The target was a bacterial 5-hydroxyisourate hydrolase, with this sequence: MNAITTHVLDTAAGRPAAGVPVTLEARDDAGVWREVGRGTTDEDGRLRELLPPAFALRGGAYRLTFDVAAYFSAQGTEGFYTEVFISFVVRDAGAHYHVPLLLSPYGYSTYRGS

The starting design was a minibinder of 75 residues: DRNRREKRRQLRQAAREFRSARRIFFSLFRKDLRKARRAGSRKEAREVRRQYRSEIRQVRKIFRQIVRVIILKFQ

Modelled complex:
């Protein structure tokens, strides 16, 4: 299981948000964001393999970027957001971090899942 | 009046989105549980149930927070 995973739900349409492009970055010691993985949500709205298999999770700041405009455009739906950025802290490099996104055209929520 | 109508509209929207998220998670839960049973994995089935319960708890918590914000906005 990947150390960092996400799950996107389209709460306005009432279905998982499939086909959402997602980028994961880690902040280096100089404060620069460096891409460490990317992917696209599957038919269940899940993305379980953001990190490469050999990636050693380290403590520090990470950022998920969801291309929600691409998603809504593909659905033929007008939305408010271009991207959604969610940054979070990894304190325990041995833990699993699940960061879901509950998404509507004009609102969203996120939390640490399990 | 306008404030009461707008408050009700926002509360109904929050409730609709909460029910939508619950419905999606339940549908995926059933799919995941069926997959675990086909694999014959009792450990996986327990984990699927645990994850579902945890997700629903978190979604309910978010909904309660949104409702509180709406109520405070229109008091």
């Amino acid at each position: 299981m990947n150390a960092i995973t996400t799950h996107v739900l389209d709460t306005a349409a009432g279905r998982p948000a499939a086909g959402v492009p997602v980028t994961l970055e880690a902040r280096d010691d100089a404060g620069v964001w460096r891409e460490v993985g990317r992917g696209t949500t599957d038919e269940d709205g899940r993305l379980r393999e953001l990190l490469p298999p050999a990636f050693a999770l380290r403590g520090g700041a990470y950022r998920l970027t969801f291309d929600v405009a691409a998603y809504f455009s593909a659905q033929g739906t007008e939305g408010f957001y271009t991207e959604v950025f969610i940054s979070f802290v990894v304190r325990d490099a041995g833990a699993h971090y699940h960061v879901p996104l509950l998404l509507s055209p004009y609102g969203y929520s996120t939390y640490r899942g399990s | 009046d306008r404030n009461r109508r707008e408050k009700r509209r926002q509360l109904r929207q929050a409730a609709r989105e909460f029910r939508s998220a619950r419905r999606i998670f339940f549908s995926l839960f059933r799919k995941d549980l069926r997959k675990a049973r086909r694999a014959g994995s009792r450990k996986e089935a327990r984990e699927v149930r645990r994850q579902y319960r945890s997700e629903i708890r978190q979604v309910r918590k978010i909904f309660r927070q949104i409702v509180r914000v709406i109520i405070l906005k229109f008091q």

The site ran across the target's strands, including Leu9, Gly14 to Pro16, Arg46, Ser104 and Ser109, and the loops carrying Thr11, Asp44 and Tyr111 to Ser114. The binder met it with two helices. The first brought Glu17, Ser20, Ile24, Phe25, Leu28, Lys31 and Asp32, and the second Ser54, Glu55, Gln58 and Ile62.

Every structure and binding effect here was computed, not measured. Each round mutated the binder and compared the result with the current lead, initially the starting design.

## Round 1

Leu28His on the target: probably a large impairment. The leucine had rested against the target's Pro16 and Asp44. Histidine kept both contacts, reached Arg46 and hydrogen-bonded to His7. More contacts did not help, perhaps because a rigid, polar ring suited this spot less well than leucine.

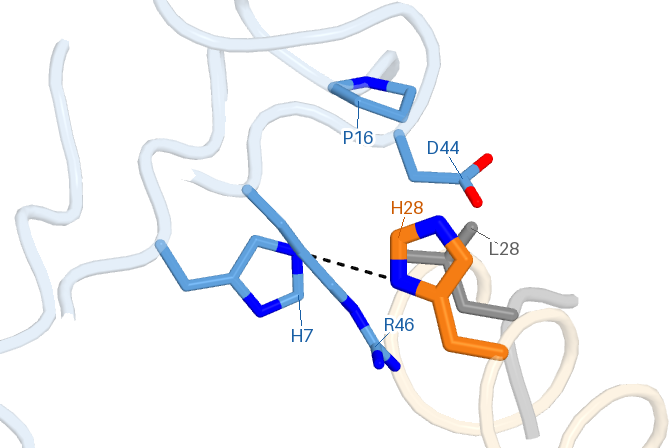
Leu28His beside the target's His7, Pro16, Asp44 and Arg46, with the old side chain gray, the new one orange and the target's residues blue. Here and below, any dashes link polar atoms that lie close in one sampled model; a bond that most other predictions lack is treated as absent in the text.

## Round 2

Following Glu17Met + Ile24Lys + Asp32Ser, the complex was predicted to bind far worse. The binder could no longer be placed reliably. The changes removed the groups that had bonded to the target's Ser104 and Arg46, and put a charge where Ile24 had covered Leu9 and Pro16. Any of these might have been responsible.

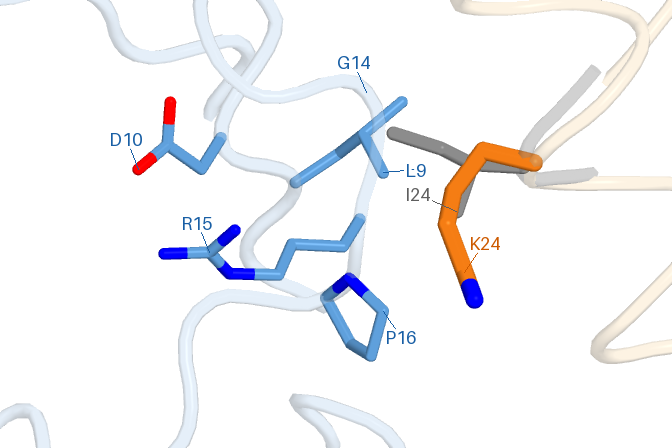
Ile24Lys with the target's Leu9, Gly14, Arg15 and Pro16.

## Round 3

Checked in silico, Glu17Asn + Arg50Glu + Glu55Ser looked like a wash, and the lead stayed. Asn17 still touched the target's Thr11 but lost the hydrogen bond to Ser104. Position 50 gave up a faint contact with Ser114, and position 55 its bonds to Tyr111 and Ser114. Those bonds may have been worth little, unless the changes offset one another.

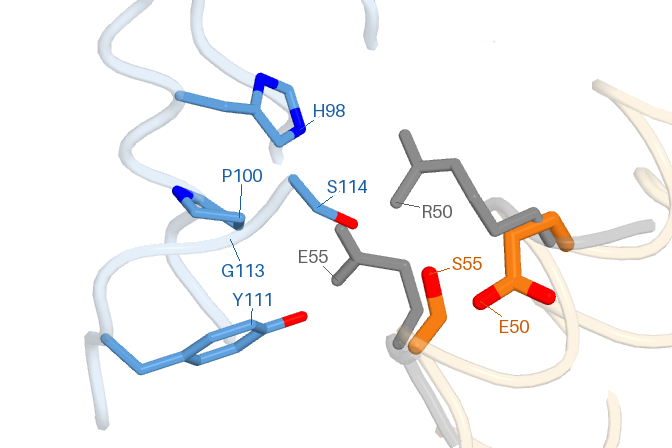
Glu55Ser and Arg50Glu with the target's Tyr111, Gly113 and Ser114.

## Round 4

Ile24Thr + Asp32Asn + Arg50Phe on the target: a probable steep loss. Thr24 hydrogen-bonded to the backbone of the target's Gly14 and Arg15, while Phe50 found no lasting partner. Asn32 traded the salt bridge with Arg46 for a hydrogen bond to Asp44. The binder's Glu55 turned to Arg46, dropping its bonds to Tyr111 and Ser114, and Gln58 reached Gly113 and Ser114. The new polar contacts apparently could not replace what was lost.

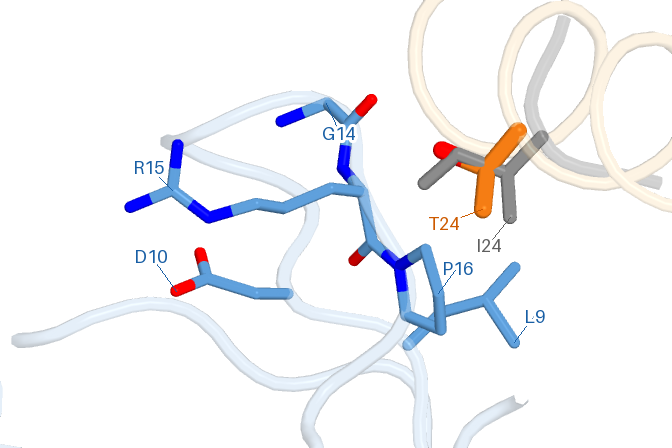
Ile24Thr with the target's Leu9, Gly14, Arg15 and Pro16.

## Round 5

After Glu17Arg + Ile24Phe + Leu28Ala, modelled binding fell sharply. No dependable arrangement emerged. A charge had been reversed near the target's Thr11, and both aliphatic side chains around its Pro16 had been reshaped, one larger and one smaller. Their effects could not be separated.

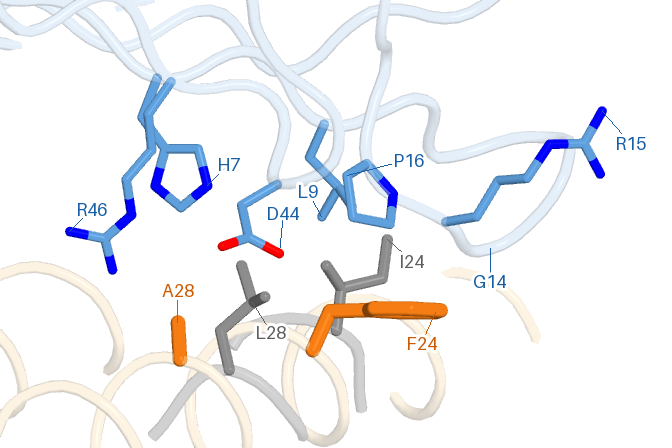
Ile24Phe and Leu28Ala with the target's Leu9, Pro16 and Asp44.

## Round 6

In silico, Leu28Ala + Lys31Met + Ser54Met looked like a downgrade. Ala28 left the target's Pro16 and Asp44, only grazing His7 and Arg46. Met31 could not keep the salt bridge to Asp44, and both Met54 and the binder's Glu55 lost hydrogen bonds to Ser114. Asp32 gained a salt bridge to the target's Arg48, seemingly too little compensation.

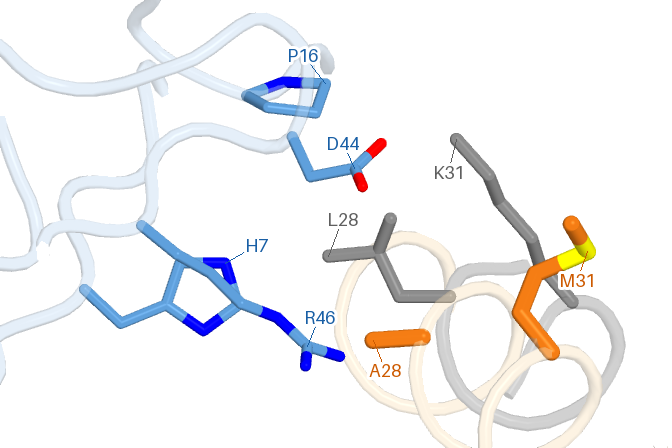
Leu28Ala and Lys31Met with the target's Pro16, Asp44 and Arg46.

## Round 7

Glu17Ser + Ser20Thr + Gln58Leu on the target: probably a severe impairment. The original residues had touched the target's Thr11, Ser104 and Tyr111. The variant's placement was too uncertain to show what had gone wrong.

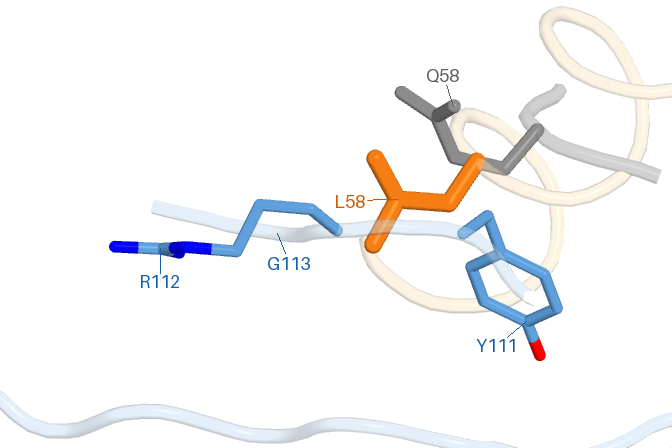
Gln58Leu with the target's Tyr111, Arg112 and Gly113.

## Round 8

Following Arg16Lys + Glu55Lys + Gln58His, the complex showed much poorer predicted binding. Lys16 merely brushed the target's Ala12, and His58 lay against Tyr111 as glutamine had. Lys55, however, lost the bonds to Tyr111 and Ser114 and brought a positive charge close to the target's Arg46. Repulsion was a plausible cause, though it was not tested alone.

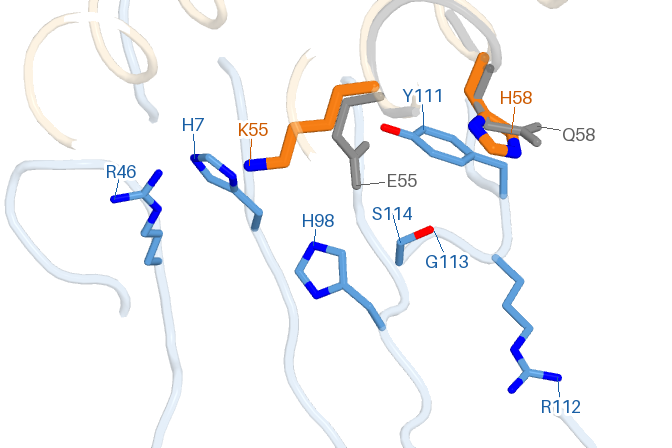
Glu55Lys and Gln58His with the target's Arg46, Tyr111 and Ser114.

## Round 9

Checked computationally, Ser54Asn made no real difference and was not kept. The serine's hydrogen bond to the target's Ser114 faded to a slight touch, and the binder's Glu55 lost its bond to that residue's backbone. Ser114 ends the target chain, and its likely mobility may have made such bonds cheap to lose.

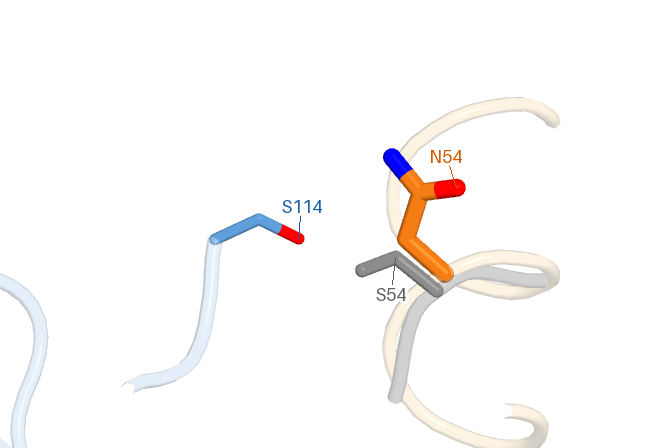
Ser54Asn with the target's Ser114.

## Round 10

Phe25Arg + Asp32Val + Arg50Lys on the target: a probable heavy loss. The binder found no convincing position. Arginine replaced a ring that had leaned on the target's Leu9, and valine could not pair with Arg46. Either seemed a likelier cause than the conservative change at 50, which had hardly reached Ser114.

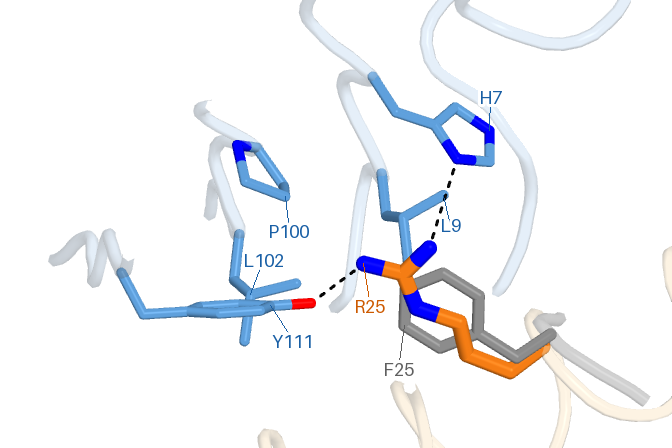
Phe25Arg with the target's His7, Leu9 and Leu102.

## Round 11

Following Leu28Arg + Val59Trp + Ile62Gln, computed binding was greatly impaired. Again the complex was too uncertain to read. Leu28 had met the target's Pro16 and Asp44, Val59 had skimmed Leu102 and Tyr111, and Ile62 had rested on Ser109 and Tyr111. Added charge, bulk or polarity could each have disturbed that fit.

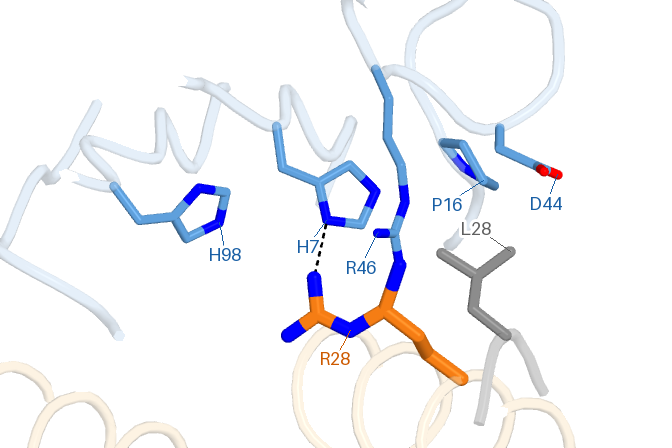
Leu28Arg with the target's His7, Pro16, Asp44 and Arg46.

## Round 12

Checked in silico, Leu28Phe looked like a major downgrade. The ring kept the target's Pro16 and Asp44 and added His7, while the binder's Val59 settled against Tyr111. The contacts alone did not explain the loss. Since histidine had also fared badly, ring shape seemed a likelier problem than polarity alone.

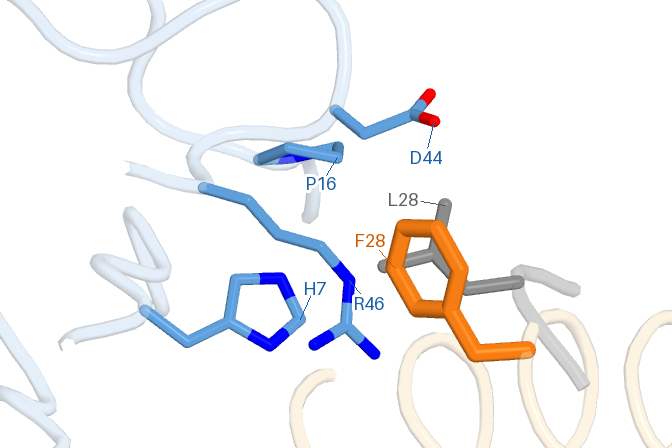
Leu28Phe with the target's His7, Pro16 and Asp44.

## Round 13

Asp32Glu on the target: probable impairment. Glutamate kept the salt bridge to the target's Arg46 and added one to Arg48, and the binder's Val59 again met Tyr111. But the longer side chain also carried its negative charge close to the target's Asp44, which may have outweighed those gains.

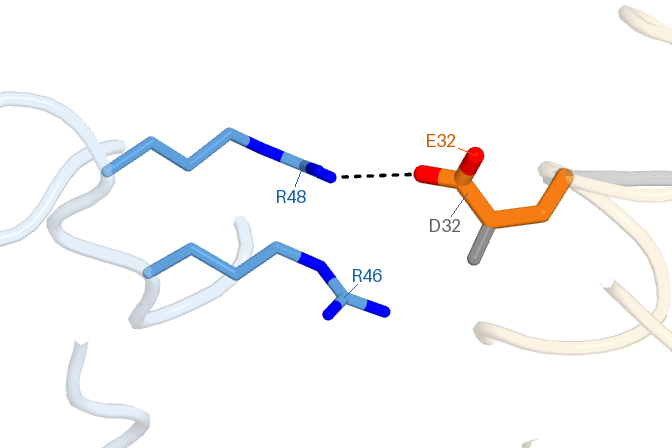
Asp32Glu with the target's Arg46 and Arg48.

## Round 14

After Ala21Glu + Leu28Met + Lys31Met, the complex was expected to bind far worse. It yielded no trustworthy structure. Glutamate put a charge where alanine had just reached the target's Leu9 and Thr11, and the methionines replaced both binder residues touching Asp44. No single mutation could be blamed.

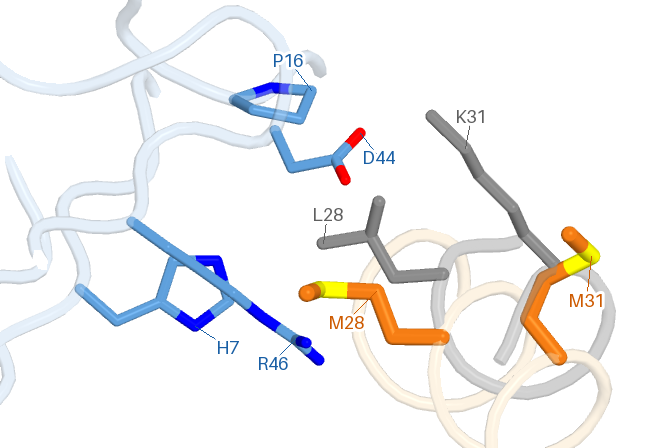
Leu28Met and Lys31Met with the target's Pro16, Asp44 and Arg46.

## Round 15

In silico, Glu55Asp looked like a major upgrade, and it became the current lead. Aspartate kept the hydrogen bond to the target's Tyr111, while giving up the packing against it and the bond to Ser114's backbone. Fewer contacts did not explain the gain. Perhaps the shorter, less flexible side chain made the remaining bond at lower cost.

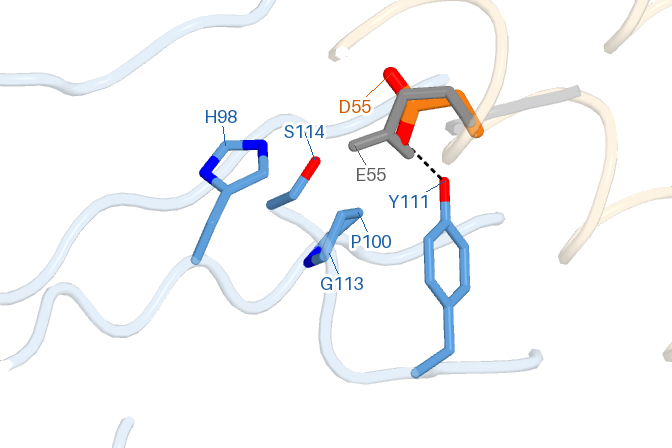
Glu55Asp with the target's Tyr111, Gly113 and Ser114.

## Round 16

Ile24Leu + Asp55Ala + Gln58Glu on the target: probably a large setback. Leu24 touched the same target residues as isoleucine, and Glu58 stayed against Tyr111. Ala55 could not hydrogen-bond to that tyrosine, and the binder's Phe25 lost a contact the lead had with the target's His7. The missing bond may have mattered, although round 3 had lost it without evident harm.

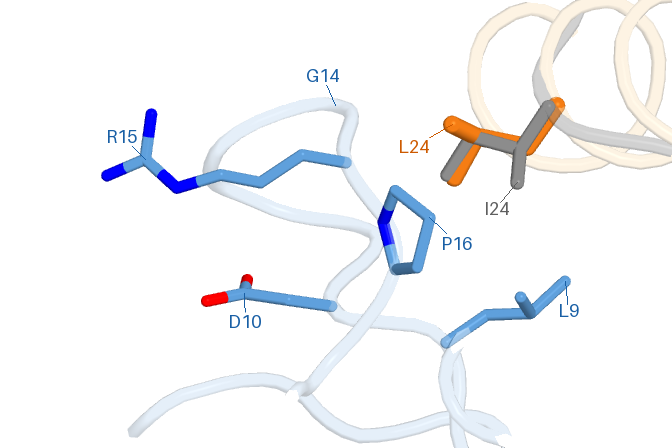
Ile24Leu with the target's Leu9, Gly14, Arg15 and Pro16.

## Round 17

Following Ala14Thr, predicted binding was essentially unchanged, and the lead stayed. Neither side chain made lasting contact with the target, which was consistent with so little effect.

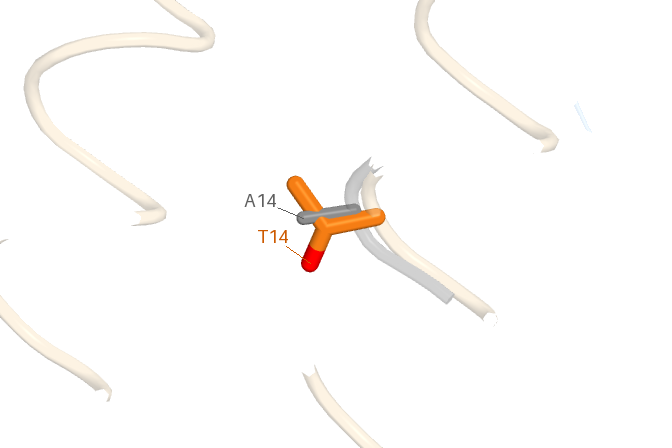
Ala14Thr, with no target residue close enough to be drawn.

## Round 18

Checked in silico, Ser20Ala + Gln58Asn + Arg64Lys looked like an upgrade, and all three joined Asp55 in the current lead. Ala20 still nestled against the target's Thr11, without serine's hydrogen bond to its backbone. Asn58 stayed on Tyr111, and position 64 remained out of contact. Smaller side chains may have let the helices seat better, but no mutation could be credited individually.

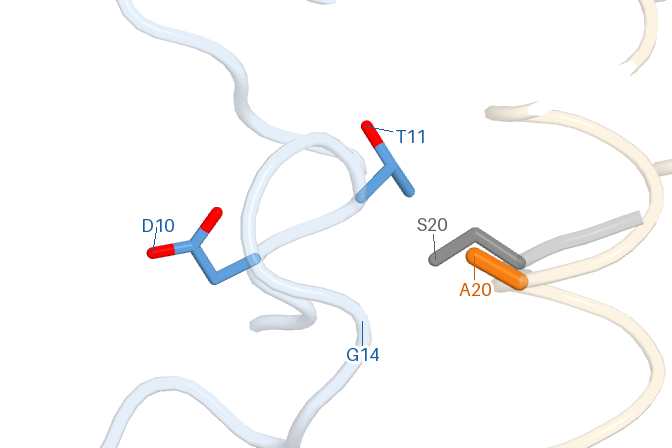
Ser20Ala with the target's Asp10, Thr11 and Gly14.

## Round 19

Ile24Phe + Asp32Val + Ser54Asn on the target: probably a severe loss. No reliable complex emerged. Ser54 had only grazed the target's Gly113 and Ser114, and asparagine there had been neutral earlier. That pointed toward the ring replacing Ile24 over the target's Leu9 and Pro16, the removal of Arg46's acidic partner, or both.

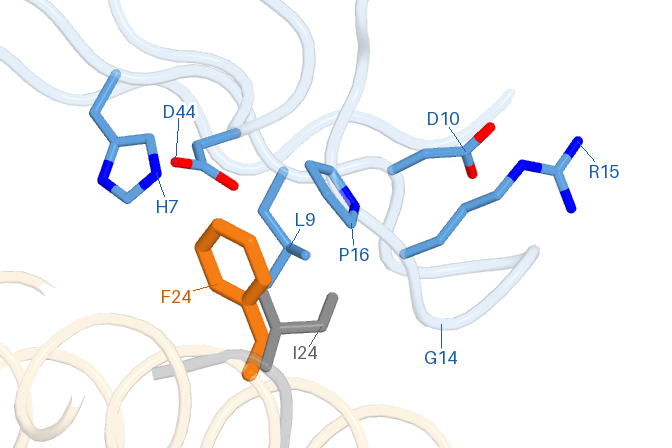
Ile24Phe with the target's Leu9, Gly14, Arg15 and Pro16.

## What the target wants

The best design came from round 18 and carried Ser20Ala + Glu55Asp + Gln58Asn + Arg64Lys. It had a confidently modelled interface and was predicted to bind far better than the start.

Its sequence was: DRNRREKRRQLRQAAREFRAARRIFFSLFRKDLRKARRAGSRKEAREVRRQYRSDIRNVRKIFKQIVRVIILKFQ

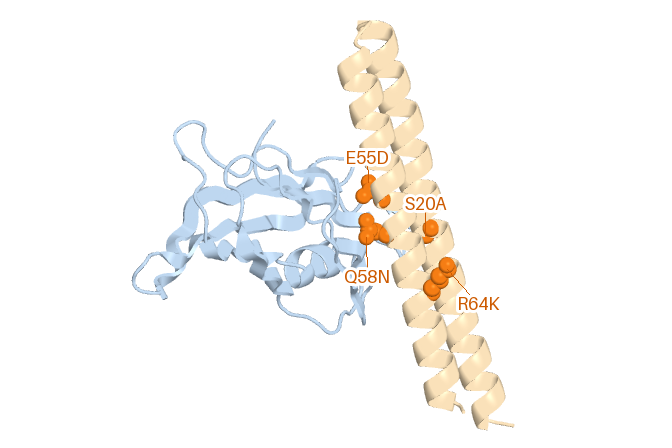
The whole final complex, with the target pale blue, the binder pale orange and the side chains that differ from the start as orange spheres.

On the first helix, the predictions favored keeping a hydrophobic center: Ile24 over the target's Leu9 and Gly14 to Pro16, Phe25 against His7, Leu9 and Leu102, and Leu28 beside Asp44. Every variant altering these binder residues fared worse, though only position 28 was tested alone. Next to them, the favored designs paired Lys31 with the target's Asp44 and the short acid Asp32 with its Arg46. At the other end, Glu17 and a small Ala20 met the target's Thr11.

On the second helix, the predictions favored compact side chains around the target's Tyr111. Asp55 hydrogen-bonded to it and was the clearest single gain, while Asn58 and the nonpolar Ile62 lay against it. The binder's Arg50 ended up bonded to the target's Ser114, but other bonds to that residue had appeared dispensable.

The predictions argued against rings at binder position 28, a longer acid at 32 and, less certainly, a positive charge at 55 or the removal of either salt bridge. On this surface, they favored side chains of suitable length and shape over ones that simply made more contacts.